Replacements in a minibinder designed against a YlxR family protein

The target was a YlxR family protein from Micrococcaceae.

Target sequence: MSHTDKAPHQPQRMCIGCRHSDDQVALIRLHVRAVSGTDTPSVHVDTGARAGGRGAWLHPNQDCFQRALKSRGFARAFRGQVDTTALAAEFTIACSATENVRDQHESGSKI

Starting binder sequence: DIIEIARAIIRSGNKRAKKILKRMLRFLQDQGDIVKYFIVLDLYKDYVRRLRARGEDDDDEDDD

Predicted complex (target, then binder):
């Protein structure tokens, strides 16, 4: 898809953690998967297969993740109780990797 | 290495860097590479913040 300078507008989504709107590209999409043996679906990062189902958007950082937990943001977004254990693990791994990259690059300077 | 490419684009001063980074983020999202997506998104957000602080955000909203 070609770049255009005349309409650089991005779709806006609200983060379920901080409840602030931001460009869709700055957020991750979440979805739920059914889990065998339970009525409680599991929340996961949506990896591009956006076939059906309800989605939610979240800033990819621990602060917004924790805010969503404390505010029952996941239950509100998915209209019911959901299991966030898998998502927490994904966030821990990805946020730690991001911090490691930032720390290695930032050592001794800003940028 | 897509992380290295993202850093190089940011350092280049290319006026189209913001658009190129958005395309890279879409690619990582479509590939399902969550870890690299988080890393490149962090670089992107920091870059945009710095552009706006310098008044150099070319696709800025022109919110007159």
């Amino acid at each position: 898809m070609s770049h255009t300078d005349k309409a650089p507008h991005q779709p806006q989504r609200m983060c379920i953690g901080c409840r602030h709107s931001d460009d869709q590209v700055a957020l991750i999409r979440l979805h739920v998967r059914a889990v065998s043996g339970t009525d409680t679906p599991s929340v996961h990062v949506d990896t591009g297969a956006r076939a059906g189902g309800r989605g939610a958007w979240l800033h990819p950082n621990q602060d917004c993740f924790q805010r969503a937990l404390k505010s029952r943001g996941f239950a509100r977004a998915f209209r019911g109780q959901v299991d966030t254990t898998a998502l927490a693990a994904e966030f821990t791994i990805a946020c730690s990797a991001t911090e490691n990259v930032r720390d290695q690059h930032e050592s001794g300077s800003k940028i | 290495d897509i992380i290295e490419i993202a850093r190089a684009i940011i350092r280049s001063g290319n006026k189209r860097a913001k658009k190129i980074l958005k395309r890279m983020l879409r690619f990582l999202q479509d590939q399902g590479d969550i870890v690299k997506y988080f890393i490149v998104l962090d670089l992107y957000k920091d870059y945009v913040r710095r552009l706006r602080a310098r008044g150099e955000d070319d696709d800025d909203e022109d919110d007159d």

All structures and outcomes reflect how a structure prediction model saw the interface, and none was measured.

The first candidate had leucine in place of binder Ile34, a helix 3 residue that lay against target Val45 and Glu90. It scored about level with the starting design, which remained the running best. Leucine met the same partners, as might be expected of an isomer, and binder Gln29 gained a hydrogen bond to the backbone of target Val25.

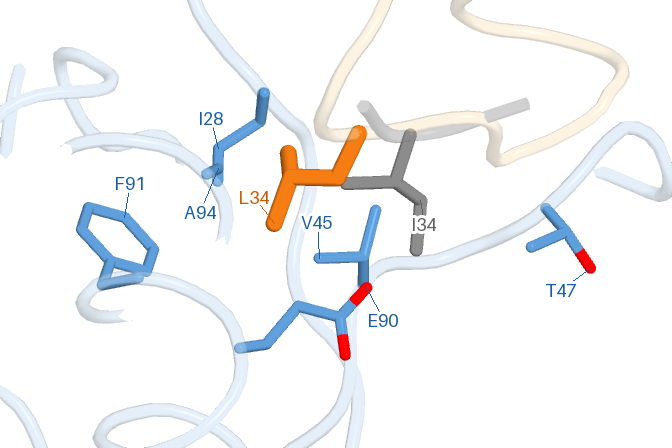
Leucine (orange) in place of Ile34 (gray), with target residues including Val45 and Glu90 in blue. Each close-up shows one of several predicted models, with close polar atoms joined by dashes; the description keeps to bonds found in a majority of the models.

Tyrosine was tried in place of binder Asp30, which grazed target Thr47 from helix 2. Predicted binding was essentially unchanged, and aspartate stayed. The ring only brushed target Thr47 and Gly48, probably burying too little surface to matter.

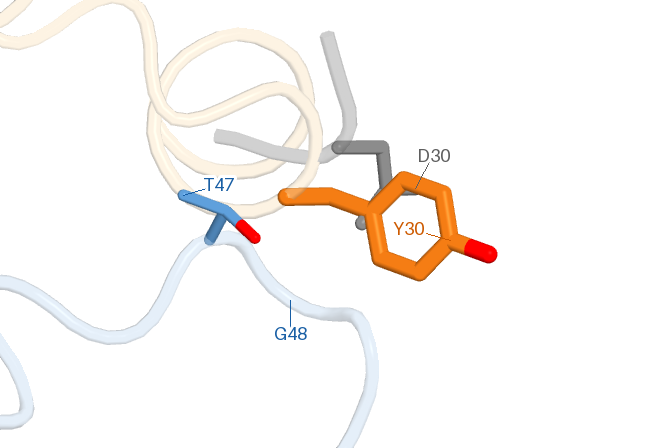
Tyrosine in place of Asp30, beside target Thr47 and Gly48.

Another candidate had threonine in place of binder Leu25, tyrosine in place of Phe38 and glutamate in place of Leu41. On the target, Leu25 had touched Val25; Phe38 had touched Pro60, Phe91, Ala94 and Cys95; and Leu41 had touched Ala26 and Pro60. It scored far below the running best and was dropped. No reliable complex emerged, perhaps because each replacement brought a polar group to a nonpolar contact.

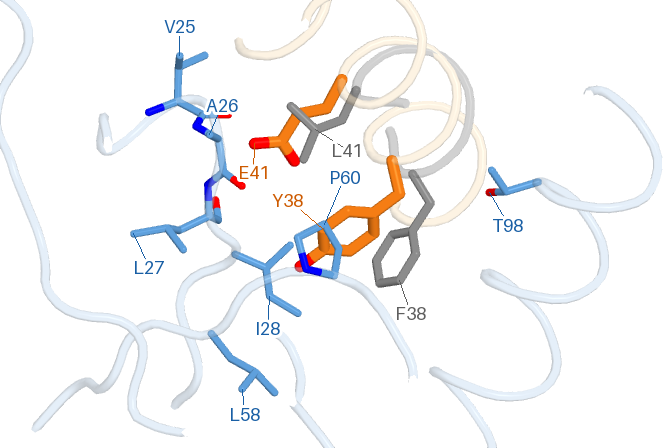
Tyrosine in place of Phe38 and glutamate in place of Leu41, overlaid on the earlier pose near target Ala26 and Pro60.

Tyrosine in place of binder Phe38 was then combined with glutamate in place of Lys22, which had touched target Val25, and methionine in place of Ile39, which had rested on target Ala97, Thr98 and Val101. This much poorer predicted binder was discarded. Its placement was uncertain, and the recurring tyrosine was a plausible but unproven cause.

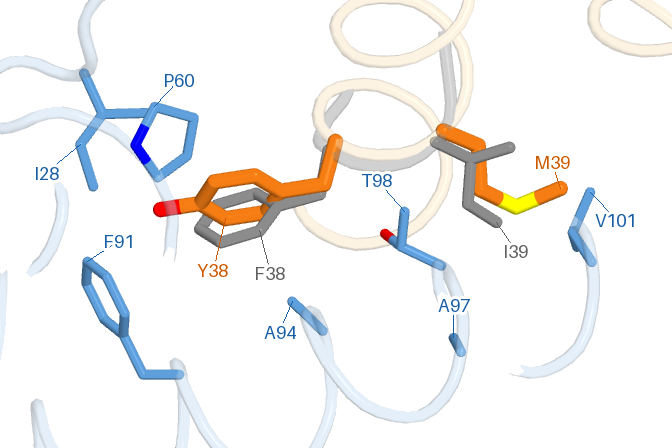
Tyrosine in place of Phe38 and methionine in place of Ile39, overlaid on the earlier pose near target Phe91 and Val101.

Lysine alone was put in place of binder Leu41, the neighbor of target Ala26 and Pro60. The candidate scored far below the running best and was set aside. It could not be placed reliably, which suggested that this nonpolar site tolerated a long, charged side chain poorly.

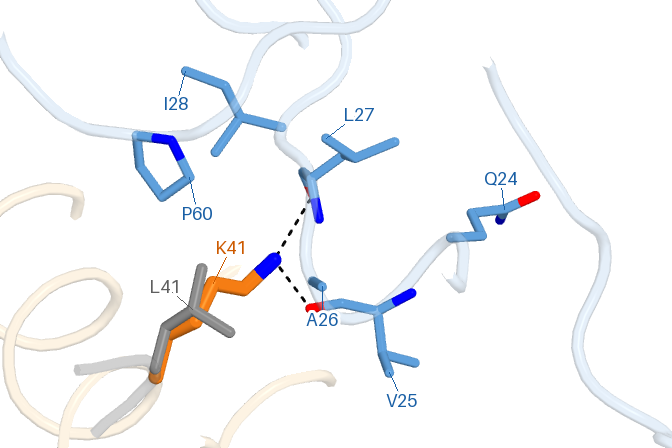
Lysine in place of Leu41, near target Ala26 and Pro60.

Farther along helix 3, phenylalanine went in place of binder Arg50, which had no lasting target contact. The candidate scored much like the running best and was not kept. Phenylalanine found no steady partner either, although binder Asp46 gained a salt bridge with target Arg102.

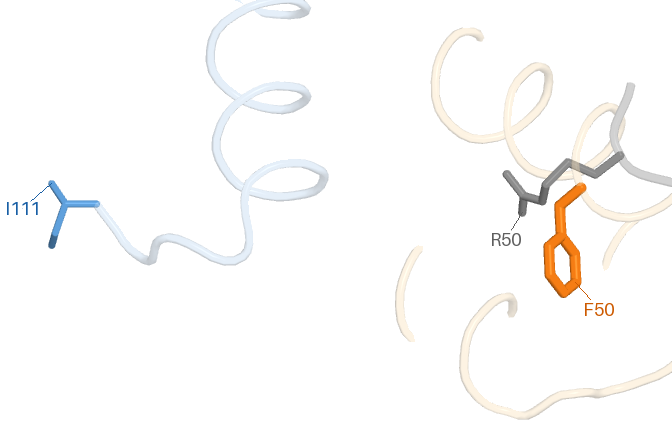
Phenylalanine in place of Arg50, with target Ile111.

Tryptophan was tested in place of binder Phe38, at the patch formed by target Pro60, Phe91, Ala94 and Cys95. The result was a far poorer predicted binder, so phenylalanine stayed. No dependable pose was found, possibly because the double ring was too bulky for the patch.

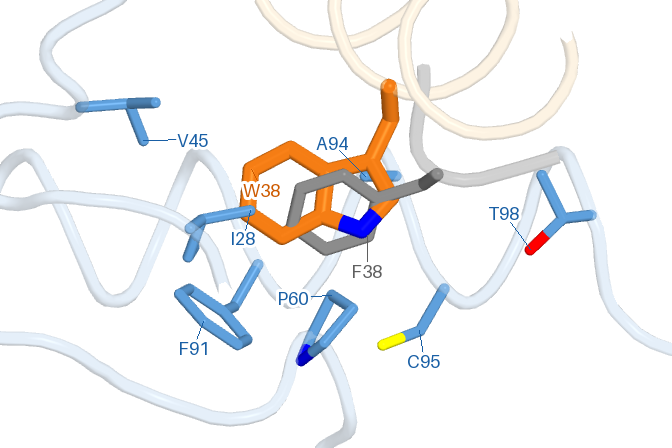
Tryptophan in place of Phe38, among target Pro60, Phe91, Ala94 and Cys95.

The next candidate had arginine in place of binder Lys19, methionine in place of Tyr37 and histidine in place of Phe38. Lys19 had lacked a steady partner, Phe38 had occupied the nonpolar patch, and Tyr37 had touched target Ile28 while hydrogen bonding to the backbone of target Val25 and Leu27. Scoring far below the running best, it was dropped. Its pose was unreliable; polar histidine may have suited the patch badly, but its effect was not isolated.

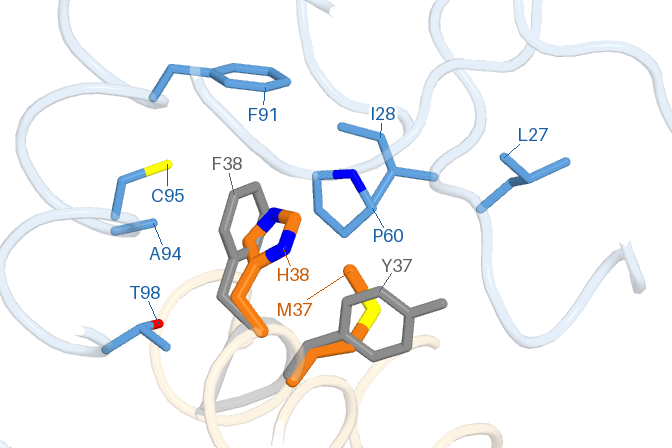
Histidine in place of Phe38 and methionine in place of Tyr37, overlaid on the earlier pose near target Ile28 and Phe91.

Valine was put in place of binder Leu41, against target Ala26 and Pro60. This candidate scored above the starting design and became the running best. Valine kept only the Pro60 contact, so added contacts did not explain the gain; a compact nonpolar group may have fitted more easily.

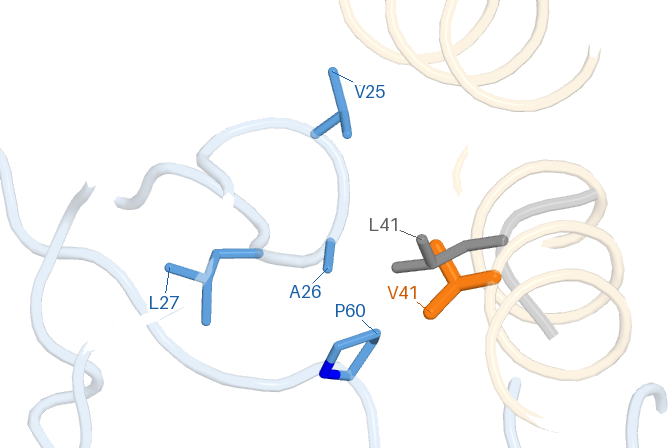
Valine in place of Leu41, near target Ala26 and Pro60.

That design received asparagine in place of binder Arg7, proline in place of Tyr37 and histidine in place of Ile39. On the target, Arg7 had grazed Val101, Tyr37 had made its backbone bonds and touched Leu27, Ile28 and Pro60, and Ile39 had met Ala97, Thr98 and Val101. It was a much poorer predicted binder and went no further. No trustworthy complex formed, perhaps because proline, lacking an amide hydrogen, disturbed helix 3 at this position.

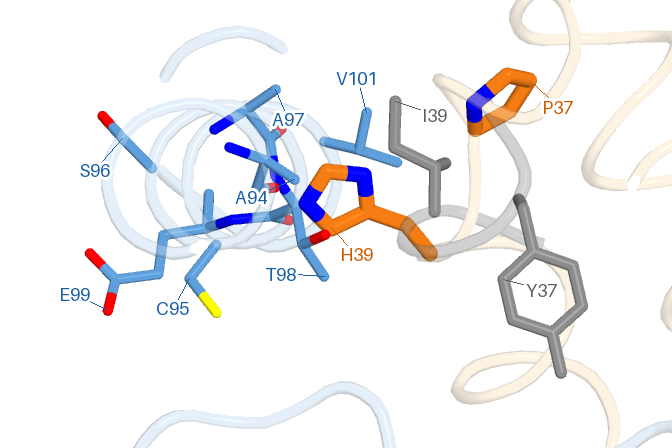
Proline in place of Tyr37 and histidine in place of Ile39, overlaid on the earlier pose near target Ala97, Thr98 and Val101.

Binder helix 3 next took leucine in place of Ile34, methionine in place of Phe38 and proline in place of Asp42. On the target, Ile34 had touched Val45, Phe38 had covered its patch and Ile28, and Asp42 had touched Thr98 and formed a salt bridge with Arg102. The candidate was a better predicted binder, and all three replacements were carried forward. Leu34 lay against target Glu90 and Ala94, Met38 held the patch, and Pro42 had no steady partner. Binder Tyr44 gained hydrogen bonds to target Gln10 and Asp23, while target Ala97 passed from binder Ile39 to Val35. Flexible methionine or a proline-induced bend may have reseated the helix, but no single replacement could be credited.

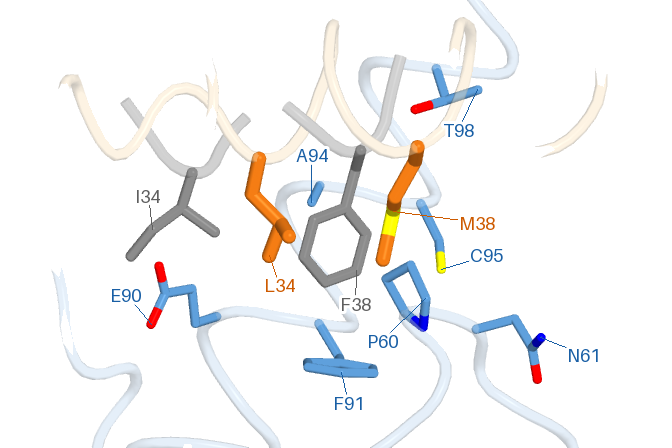
Methionine in place of Phe38 and leucine in place of Ile34, near target Pro60, Glu90, Phe91 and Ala94.

A further candidate had isoleucine in place of binder Val35, valine in place of Tyr37 and proline in place of Val41. On the target, Val35 had touched Ala94, Ala97 and Thr98, Tyr37 had retained its partners, and Val41 had touched Pro60 and, once more, Ala26. It scored far below the running best and was discarded. The binder had no reliable placement; a second proline and another beta-branched residue may have destabilized helix 3.

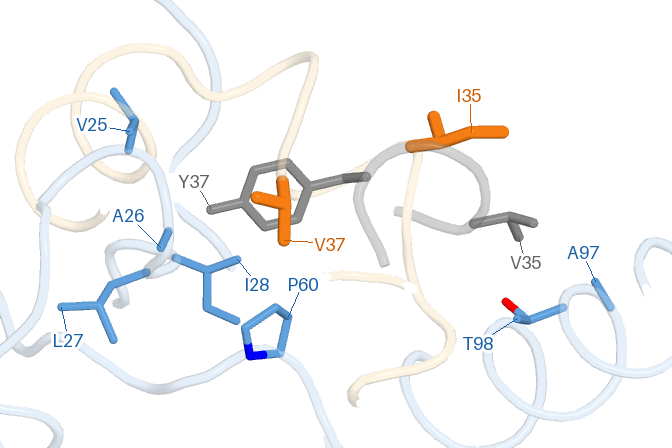
Valine in place of Tyr37 and isoleucine in place of Val35, overlaid on the earlier pose near target Leu27, Pro60 and Thr98.

In helix 2, arginine went in place of binder Lys22, which lay against target Gln10 and Val25. The candidate scored on a par with the running best, and lysine stayed. Arginine, similarly long and positive, kept both contacts. Binder Gln29 gained a hydrogen bond to the target Val25 backbone, while binder Tyr44 lost its bond to target Gln10.

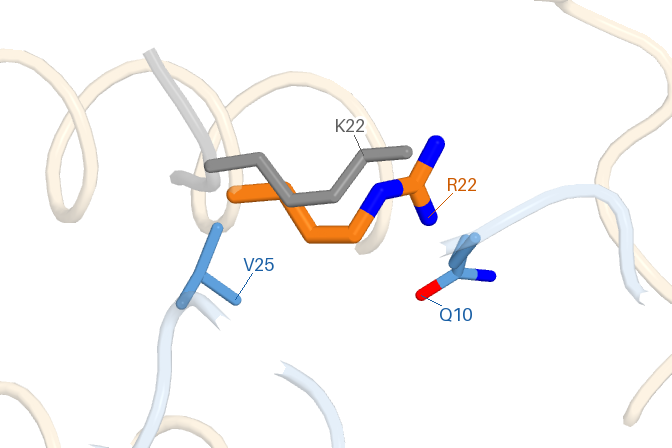
Arginine in place of Lys22, beside target Gln10 and Val25.

Methionine in place of binder Leu34 came together with leucine in place of Met38 and lysine in place of Arg52. Leu34 had touched target Glu90 and Ala94, Met38 had filled the patch, and Arg52 had lacked a steady partner. This was a poorer predicted binder and was not kept. Met34 shifted to target Ile28 and Phe91, while Leu38 touched target Pro60, Ala94 and Thr98 but missed Phe91 and Cys95. Binder Arg26, Val35 and Val41 also lost contacts, suggesting a less snug fit overall.

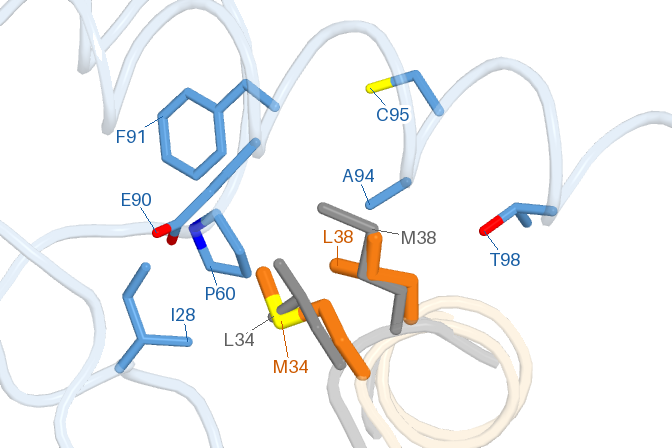
Leucine in place of Met38 and methionine in place of Leu34, near target Ile28, Pro60, Phe91 and Cys95.

Leucine alone was put in place of binder Tyr37, which had bonded to the backbone of target Val25 and Leu27 and touched target Leu27, Ile28 and Pro60. The candidate scored above the running best and succeeded it. Leu37 touched only target Pro60, but binder Leu34 reached target Ile28, and binder Gln29 settled against target Val25 and bonded to its backbone. Removing the ring may have let these neighbors approach. The Gln29 bond alone seemed insufficient, having appeared earlier without benefit.

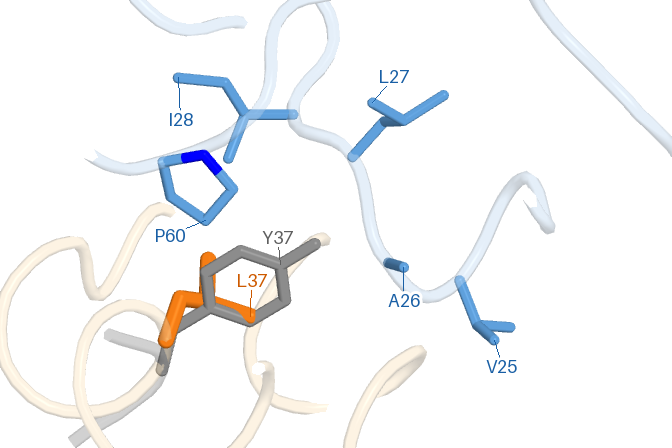
Leucine in place of Tyr37, near target Val25, Leu27, Ile28 and Pro60.

The following candidate had alanine in place of binder Leu25, glutamate in place of Asp30 and tryptophan in place of Tyr44. On the target, Leu25 had touched Val25, Asp30 had skimmed Thr47 and Gly48, and Tyr44 had lain against Asp23 and Val25, hydrogen bonding to the former. A far poorer predicted binder resulted, and it was dropped. Ala25 scarcely reached target Val25, Trp44 kept the packing without the hydrogen bond, and binder Lys45 lost its bond to target His59. These losses probably outweighed Glu30's new packing and backbone hydrogen bond with target Gly48.

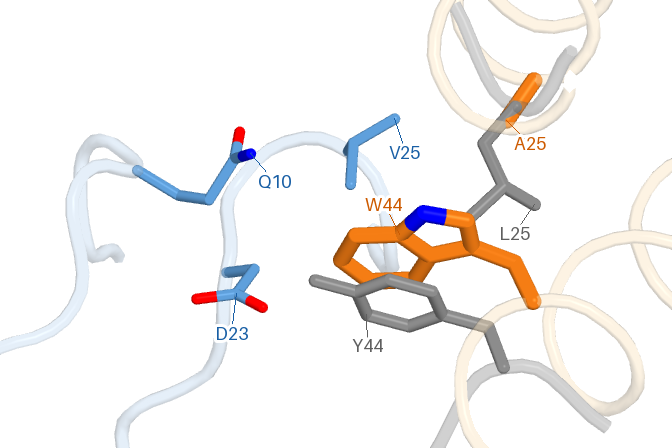
Tryptophan in place of Tyr44 and alanine in place of Leu25, near target Gln10, Asp23 and Val25.

Arginine in place of binder Glu4 was combined with threonine in place of Val35 and glutamate in place of Asp58. Glu4, in helix 1, had touched and hydrogen bonded to target His105, Val35 had met target Ala94, Ala97 and Thr98, and the loop residue Asp58 had lacked a steady partner. The candidate scored about the same as the running best and was not adopted. Neither Arg4 nor Glu58 held a target contact, whereas Thr35 kept valine's partners, presumably through its similar shape.

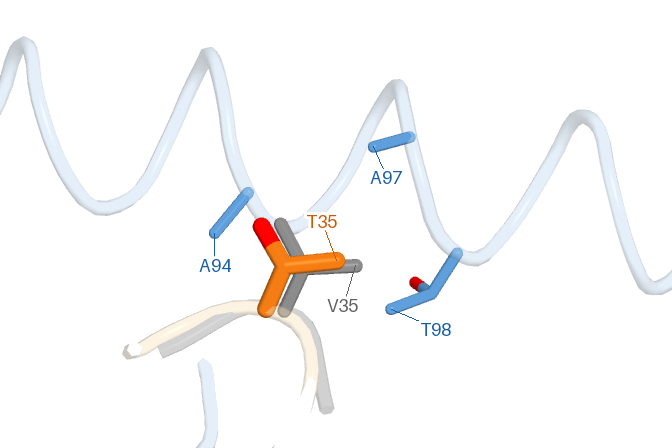
Threonine in place of Val35, against target Ala94, Ala97 and Thr98.

The best design overall, a far better predicted binder than the start, carried Leu34, Leu37, Met38, Val41 and Pro42, and its interface was modelled with confidence.

Final sequence: DIIEIARAIIRSGNKRAKKILKRMLRFLQDQGDLVKLMIVVPLYKDYVRRLRARGEDDDDEDDD

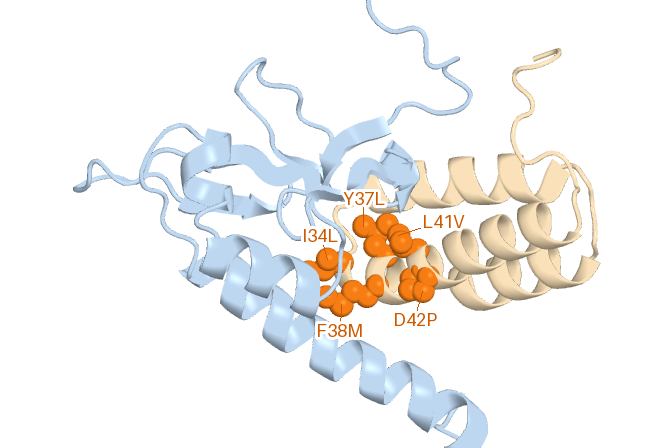
The final complex, with the target pale blue, the binder pale orange and the side chains that differ from the start as orange spheres.

The predictions favored moderately sized nonpolar side chains along binder helix 3. Leu34 and Met38 covered the surface around target Pro60, Phe91 and Ala94, Leu37 and Val41 adjoined target Pro60, and Val35 and Ile39 followed the target helix around Thr98. Only the gains from Leu37 and Val41 were isolated, and both came with smaller side chains. Around this core, the favored design kept binder Lys22, Leu25 and Arg26 against target Val25, with hydrogen bonds from binder Gln29 to the nearby target backbone, Tyr44 to target Asp23 and Lys45 to target His59. The polar contacts of binder Glu4 and Asp42 appeared dispensable. The predictions disfavored lysine at binder position 41 and tryptophan at 38. Less certainly, since they were tested only in combinations, they also disfavored polar rings at 38, glutamate at 41, proline at 37 or 41, and trimming Leu25 while replacing Tyr44.